Designing a minibinder for a UPF0033 domain-containing protein

The target is a UPF0033 domain-containing protein from Methanomicrobiales: MTKLELNVCGRSCPIPVLETRKKIREMAIGDELLIIVEYPPSKDNIIRFILRERHELCQIQEIDGKYHILIRKNGEINEPKISGFD

The starting binder is: SPPESLSAAELDKIGMKFVELMKEMVKSGKGPEDKKKFDKFAENYKYLSHHYSDEDLAEALIDELGDDSEEMKKFIKKVIKEAKKKVEEEEN

Predicted starting complex, target first:
Amino acid sequence: MTKLELNVCGRSCPIPVLETRKKIREMAIGDELLIIVEYPPSKDNIIRFILRERHELCQIQEIDGKYHILIRKNGEINEPKISGFD
Amino acid sequence: SPPESLSAAELDKIGMKFVELMKEMVKSGKGPEDKKKFDKFAENYKYLSHHYSDEDLAEALIDELGDDSEEMKKFIKKVIKEAKKKVEEEEN
């Protein structure tokens, strides 16, 4: 089990969710990722993605105006909802 | 880090414009048919495609639009595929 961190504070949509998707794709099953994000729409998109992919949403904390989202990667990598780009 | 990396601020602006242009195309119903807007979209797509897959870009757009209908997915897929073709043709 590896514990990773991704800080996307100060980044604009859609970058935070894109960086999160990229990071999770690089992780092994059972690895943990702490995502730090300050912009509420980005936080919502990230949480939606995590739940849609059925990763474990371990904890969400708001600390000093920043959301700390701890997740654990579950199962096999899920296919994107939009596929067939070759 | 790859050579010619954009700054975080530059990539963020490109991402925001990418989303904005897609929202405008959805509202009008015109993708490649609006050449000026589509050309700007393809330019932003070009930079983002060095960092993110087409699938991830399409899903991010679905999230920003808040519409995961099959019609919306088909439109977004069409526009991204056309942008990819345009970028590939210009690299010759």

All structures and binding effects here are predictions, so experiments might show something different.

Does the binder grip more tightly with D to Q at position 12 and D to E at position 56? D12 forms a salt bridge with target R11, and D56 with target R21 and R25. Seemingly not; its predicted grip loosens greatly. All these bridges vanish, though either mutation could be responsible.

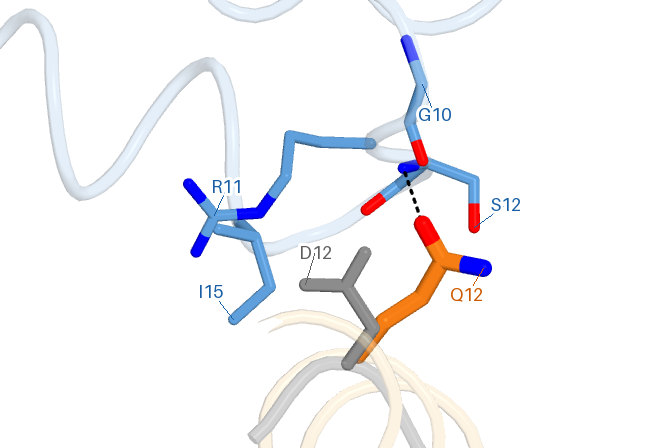
D to Q at position 12 near target R11 and S12, with the old side chain gray, the new orange and the target blue. Here and below, any dashes link polar atoms that lie close in one sampled model; only those that persist from model to model count as bonds in the text.

Do M to E at position 16, which touches target S12, and K to P at position 35, which lacks steady contact, reduce binding? No, predicted binding holds. E16 adds a hydrogen bond to target S12 without evident benefit, and the starting binder remains the working design.

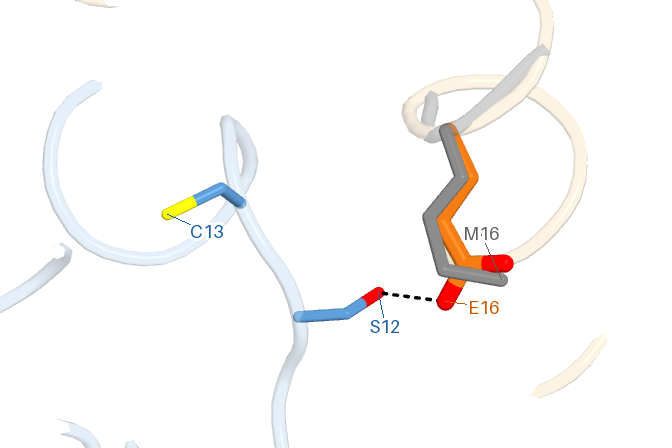
M to E at position 16, beside target S12 and C13.

What follows from D to A at position 56, which bridges to target R21 and R25, with G to P at position 66, in a loop without steady contact? Predicted binding becomes stronger, and both mutations enter the working design. A56 still rests against target R21, whose salt bridge passes to binder E55. Proline may also stiffen the loop.

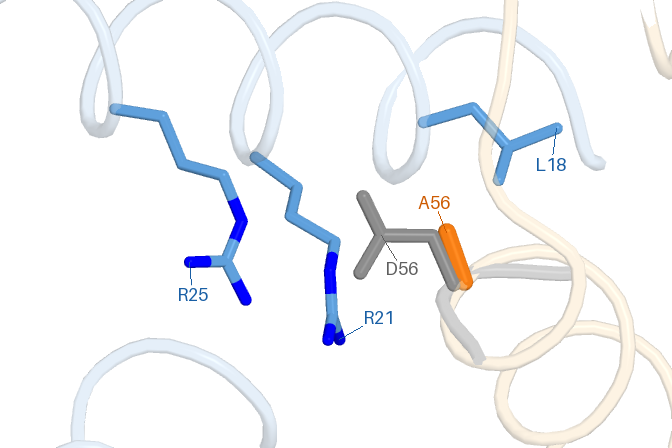
D to A at position 56, with target L18, R21 and R25.

Does the binder attach better after A to E at position 56, against target R21, and A to V at position 58, grazing target I82? No, it is predicted to attach far less well. E56 pairs with target R25, while binder E55 loses target R21. Glutamate at 56 again accompanies a large setback, suggesting a poor fit.

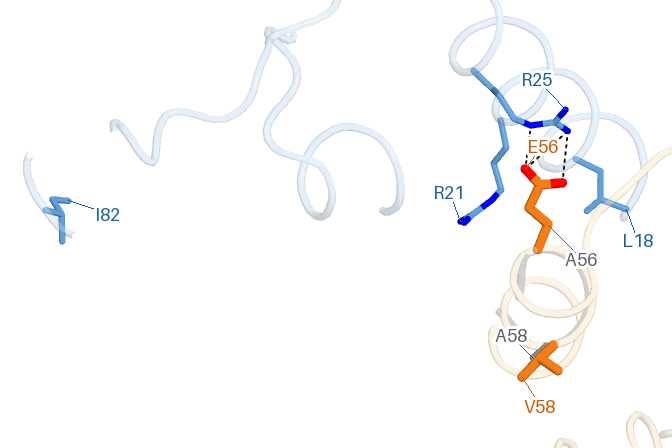
A to E at position 56 and A to V at position 58, with target R21, R25 and I82.

Is the interaction reinforced by E to I at position 59, which bridges to target R21 and R52, and K to L at position 77, against target I82 and F85? No, it is predicted to be undermined. L77 contacts target G84 and F85, while I59 only brushes the arginines, perhaps too little to replace the bridges.

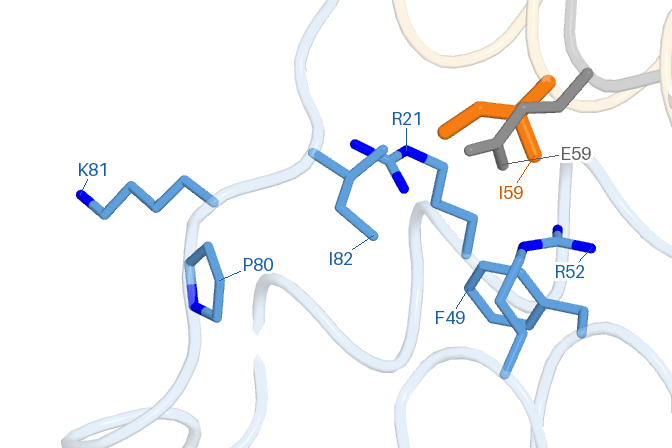
E to I at position 59, near target R21, F49 and R52.

Would G to Y at position 15, E to S at 59, A to L at 60 and E to R at 64 help or hurt? G15 grazes target C13 and P14, E59 pairs with the target's arginines, A60 meets target L18, and E64 hydrogen-bonds to target N45. They are predicted to hurt badly. No reliable bound arrangement emerges, so crowding at 15 and 60 is only a guess.

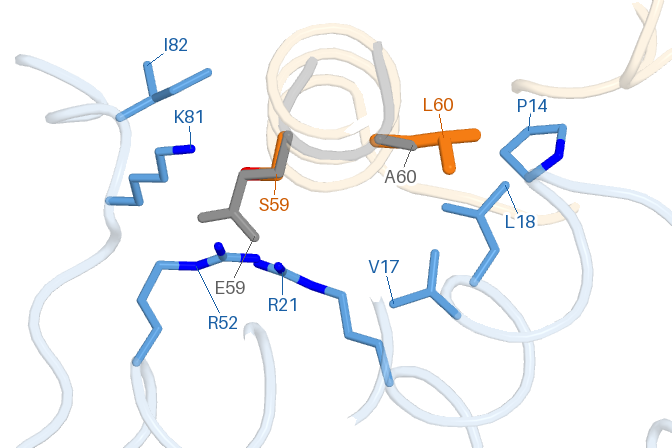
E to S at position 59 and A to L at position 60, overlaid on the earlier pose near target L18, R21 and R52.

Does the binder hold tighter with D to H at position 12 and E to Q at position 59, where both acids pair with target arginines? Seemingly not; its computed grip loosens sharply. H12 hydrogen-bonds to target S12 and Q59 touches target R52, but the lost salt bridges probably outweigh these contacts.

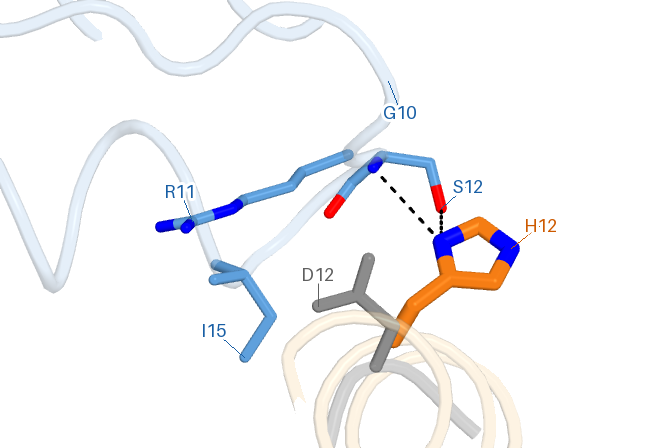
D to H at position 12, beside target R11 and S12.

Is binding reduced by Y to W at position 52, which lies against target I15, L18, E19 and K22, and A to M at position 58, grazing target I82? Yes, predicted binding falls. W52 trades a hydrogen bond with target E19 for one with the target's L18 backbone, M58 finds no steady partner, and binder L11 loses target I15. The extra bulk may disturb the fit.

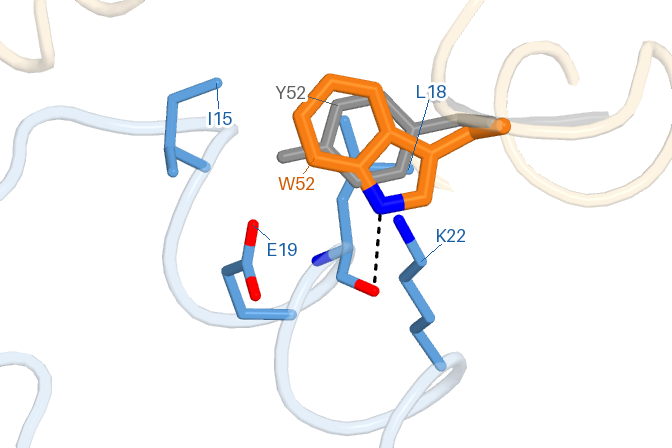
Y to W at position 52, among target I15, L18, E19 and K22.

What consequence do S to N at position 5, D to A at 63, K to I at 73 and K to R at 84 have? D63 bridges to target R48 and R52, K73 grazes target K81, and the others lack steady contacts. Modelled binding becomes stronger, and all four join the working design. A63 nestles against target V17 and N45, its backbone hydrogen-bonding to target R48, while binder I62 meets target R52. The other new residues touch little or nothing, so closer packing around 63 is a plausible, unproven cause.

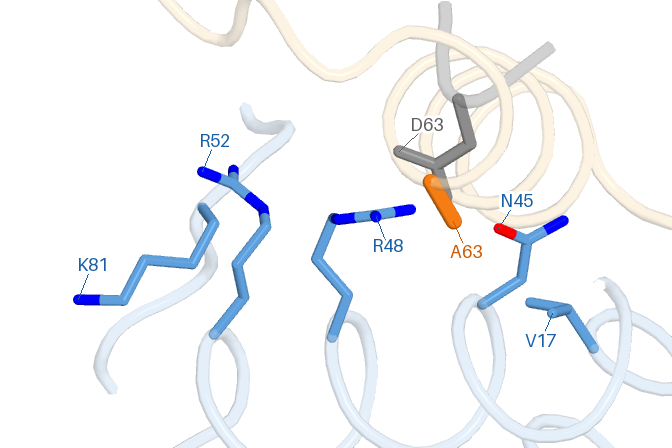
D to A at position 63, with target V17, N45, R48 and R52.

Can you say whether the binder attaches better after E to D at position 55 and R to S at position 84, which respectively touch and graze target F85? No, it is expected to attach about as before. D55 only brushes target R21 and several contacts with target F85 disappear, suggesting they matter little. Neither mutation is kept.

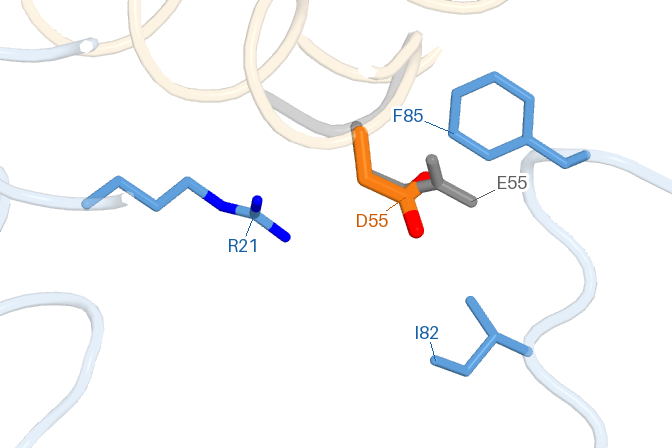
E to D at position 55, near target R21 and F85.

Is the interaction likely to be reinforced by G to T at position 15, grazing target C13 and P14, and L to H at position 57, against target L18? No, it is predicted to be severely undermined. No dependable complex shows why, though position 15 may lack room, or 57 may need a hydrophobic residue.

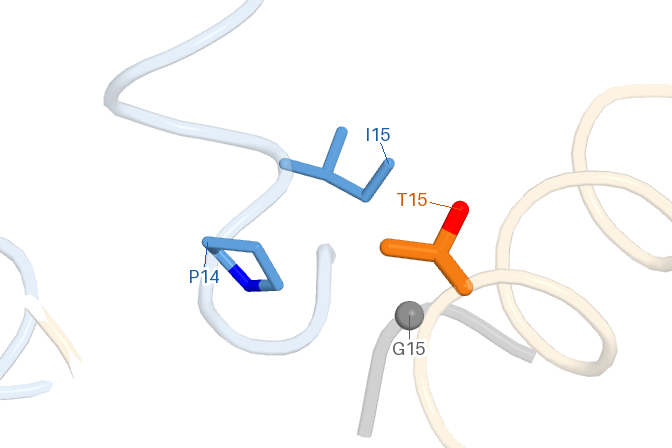
G to T at position 15, beside target P14 and I15.

Would Y to F at position 52, E to M at both 59 and 64, and D to V at 68 help or hurt? Y52 and E64 hydrogen-bond to target E19 and N45 respectively, while E59 and D68 bridge to target R52. Neither, really, in the prediction, so the working design stands. F52 keeps target L18, M59 contacts target F49, E53 and I82, and M64 contacts target C13 and N45. Packing may compensate for the lost polar bonds.

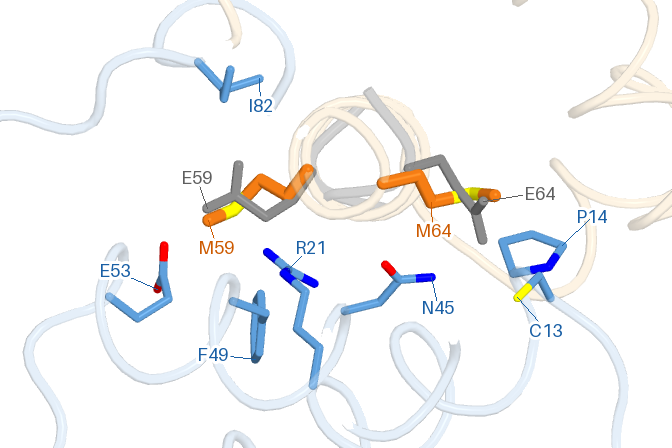
E to M at positions 59 and 64, with target C13, N45, F49 and E53.

Does the grip tighten with E to R at position 55, against target F85, and I to V at position 62, against target R52 and I82? Seemingly not; the modelled grip stays similar, and neither is kept. V62 preserves its contacts. R55 bonds to the target's D86 and I82 backbone, gains perhaps offset by repulsion from target R21.

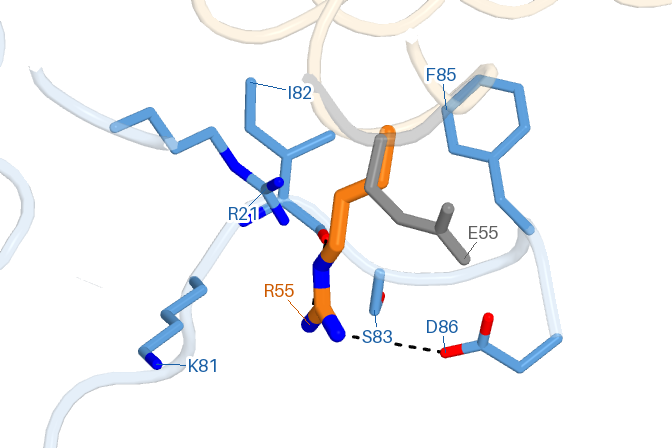
E to R at position 55, near target R21, I82, F85 and D86.

Do A to V at position 58, now against target F85, and D to P at position 68, paired with target R52, reduce binding? No, predicted binding increases, and both enter the working design. Neither new residue steadily touches the target, so contacts do not explain the gain; proline may steady the loop. Valine's earlier setback may therefore reflect its companion, E56.

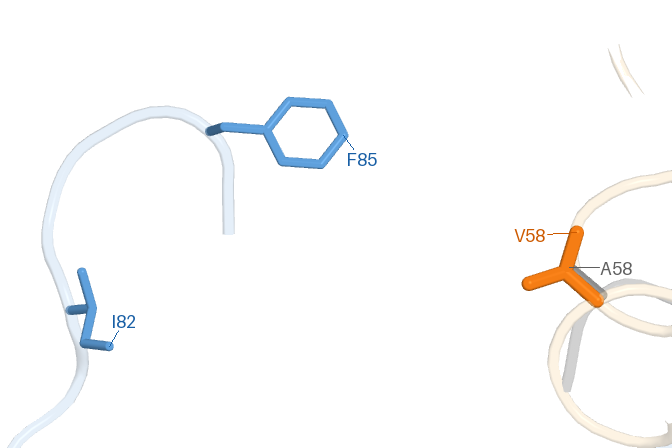
A to V at position 58, with target I82 and F85.

What follows from A to G at position 56, against target R21, and A to F at position 60, against target V17 and L18? Predicted binding becomes much weaker. F60 reaches target C13 and P14, while binder E59 loses its bridge to target R52. The ring may displace the helix, and glycine may destabilize it.

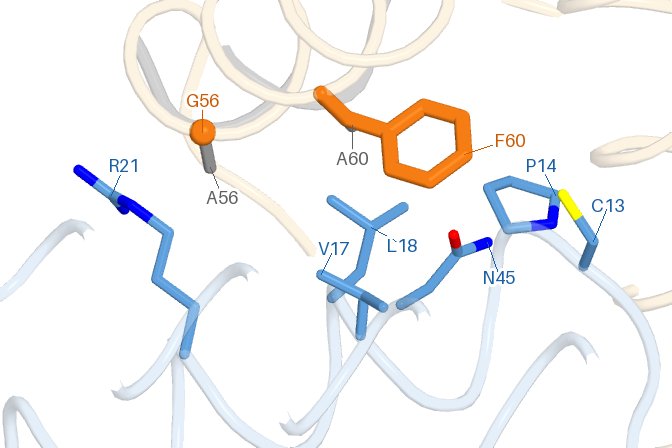
A to F at position 60 and A to G at position 56, near target P14, V17 and R21, with the old binder overlaid on the new pose.

Does the binder attach better after Y to D at position 52, A to Y at 56, A to S at 63 and L to F at 65? Y52 touches target L18 and E19, A56 target R21, and A63 target V17 and N45, while L65 grazes target R48. No, it is predicted to attach far less well. D52 and Y56 both reach target K22, but S63 loses target V17, and binder L11 and E59 lose target I15 and F49. Poorer hydrophobic packing may be the cause.

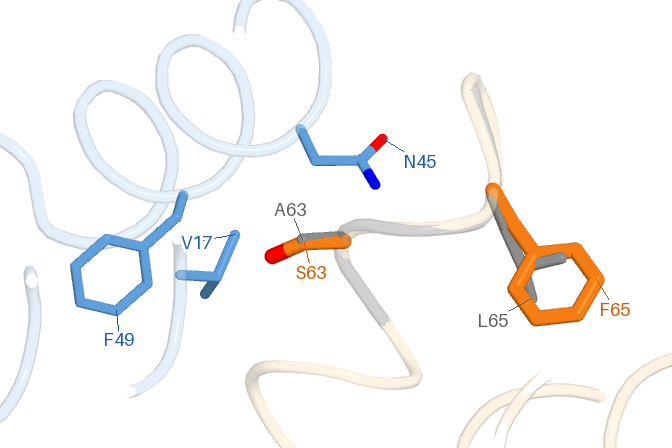
A to S at position 63 and L to F at position 65, with target V17, N45 and F49.

The best design carries N5, A56, V58, A63, P66, P68, I73 and R84, and is predicted to bind far better than the start, with a confidently modelled interface: SPPENLSAAELDKIGMKFVELMKEMVKSGKGPEDKKKFDKFAENYKYLSHHYSDEALVEALIAELPDPSEEMIKFIKKVIKEARKKVEEEEN

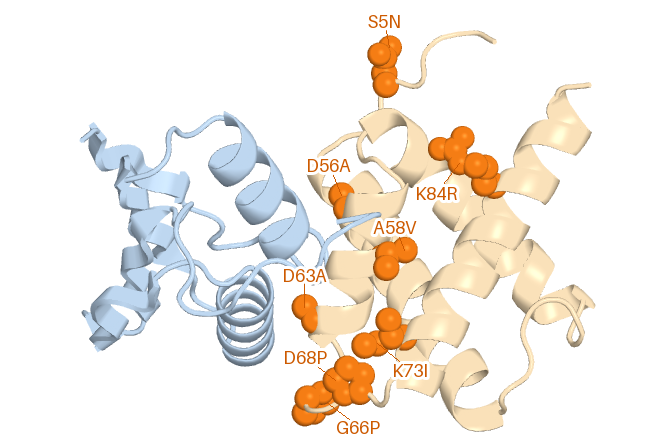
The final complex, with the target pale blue, the binder pale orange and mutated side chains as orange spheres.

The predictions favor hydrophobic binder residues at 11, 19 and 57 against target I15, P14 and L18 respectively, and tyrosine or phenylalanine at 52, also against target L18. They favor aspartate at 12 for target R11 and S12, glycine at 15, and alanines at 56, 60 and 63 close to target R21, L18 and V17. Binder positions 59 and 64 accept glutamate or methionine, facing target F49 and N45, and prolines suit loop positions 66 and 68.

They disfavor bulk at binder positions 15, 56 and 60, tryptophan or aspartate at 52, and replacing D12, while contacts with target F85 appear dispensable. Because every variant combines mutations, each of these preferences remains an inference.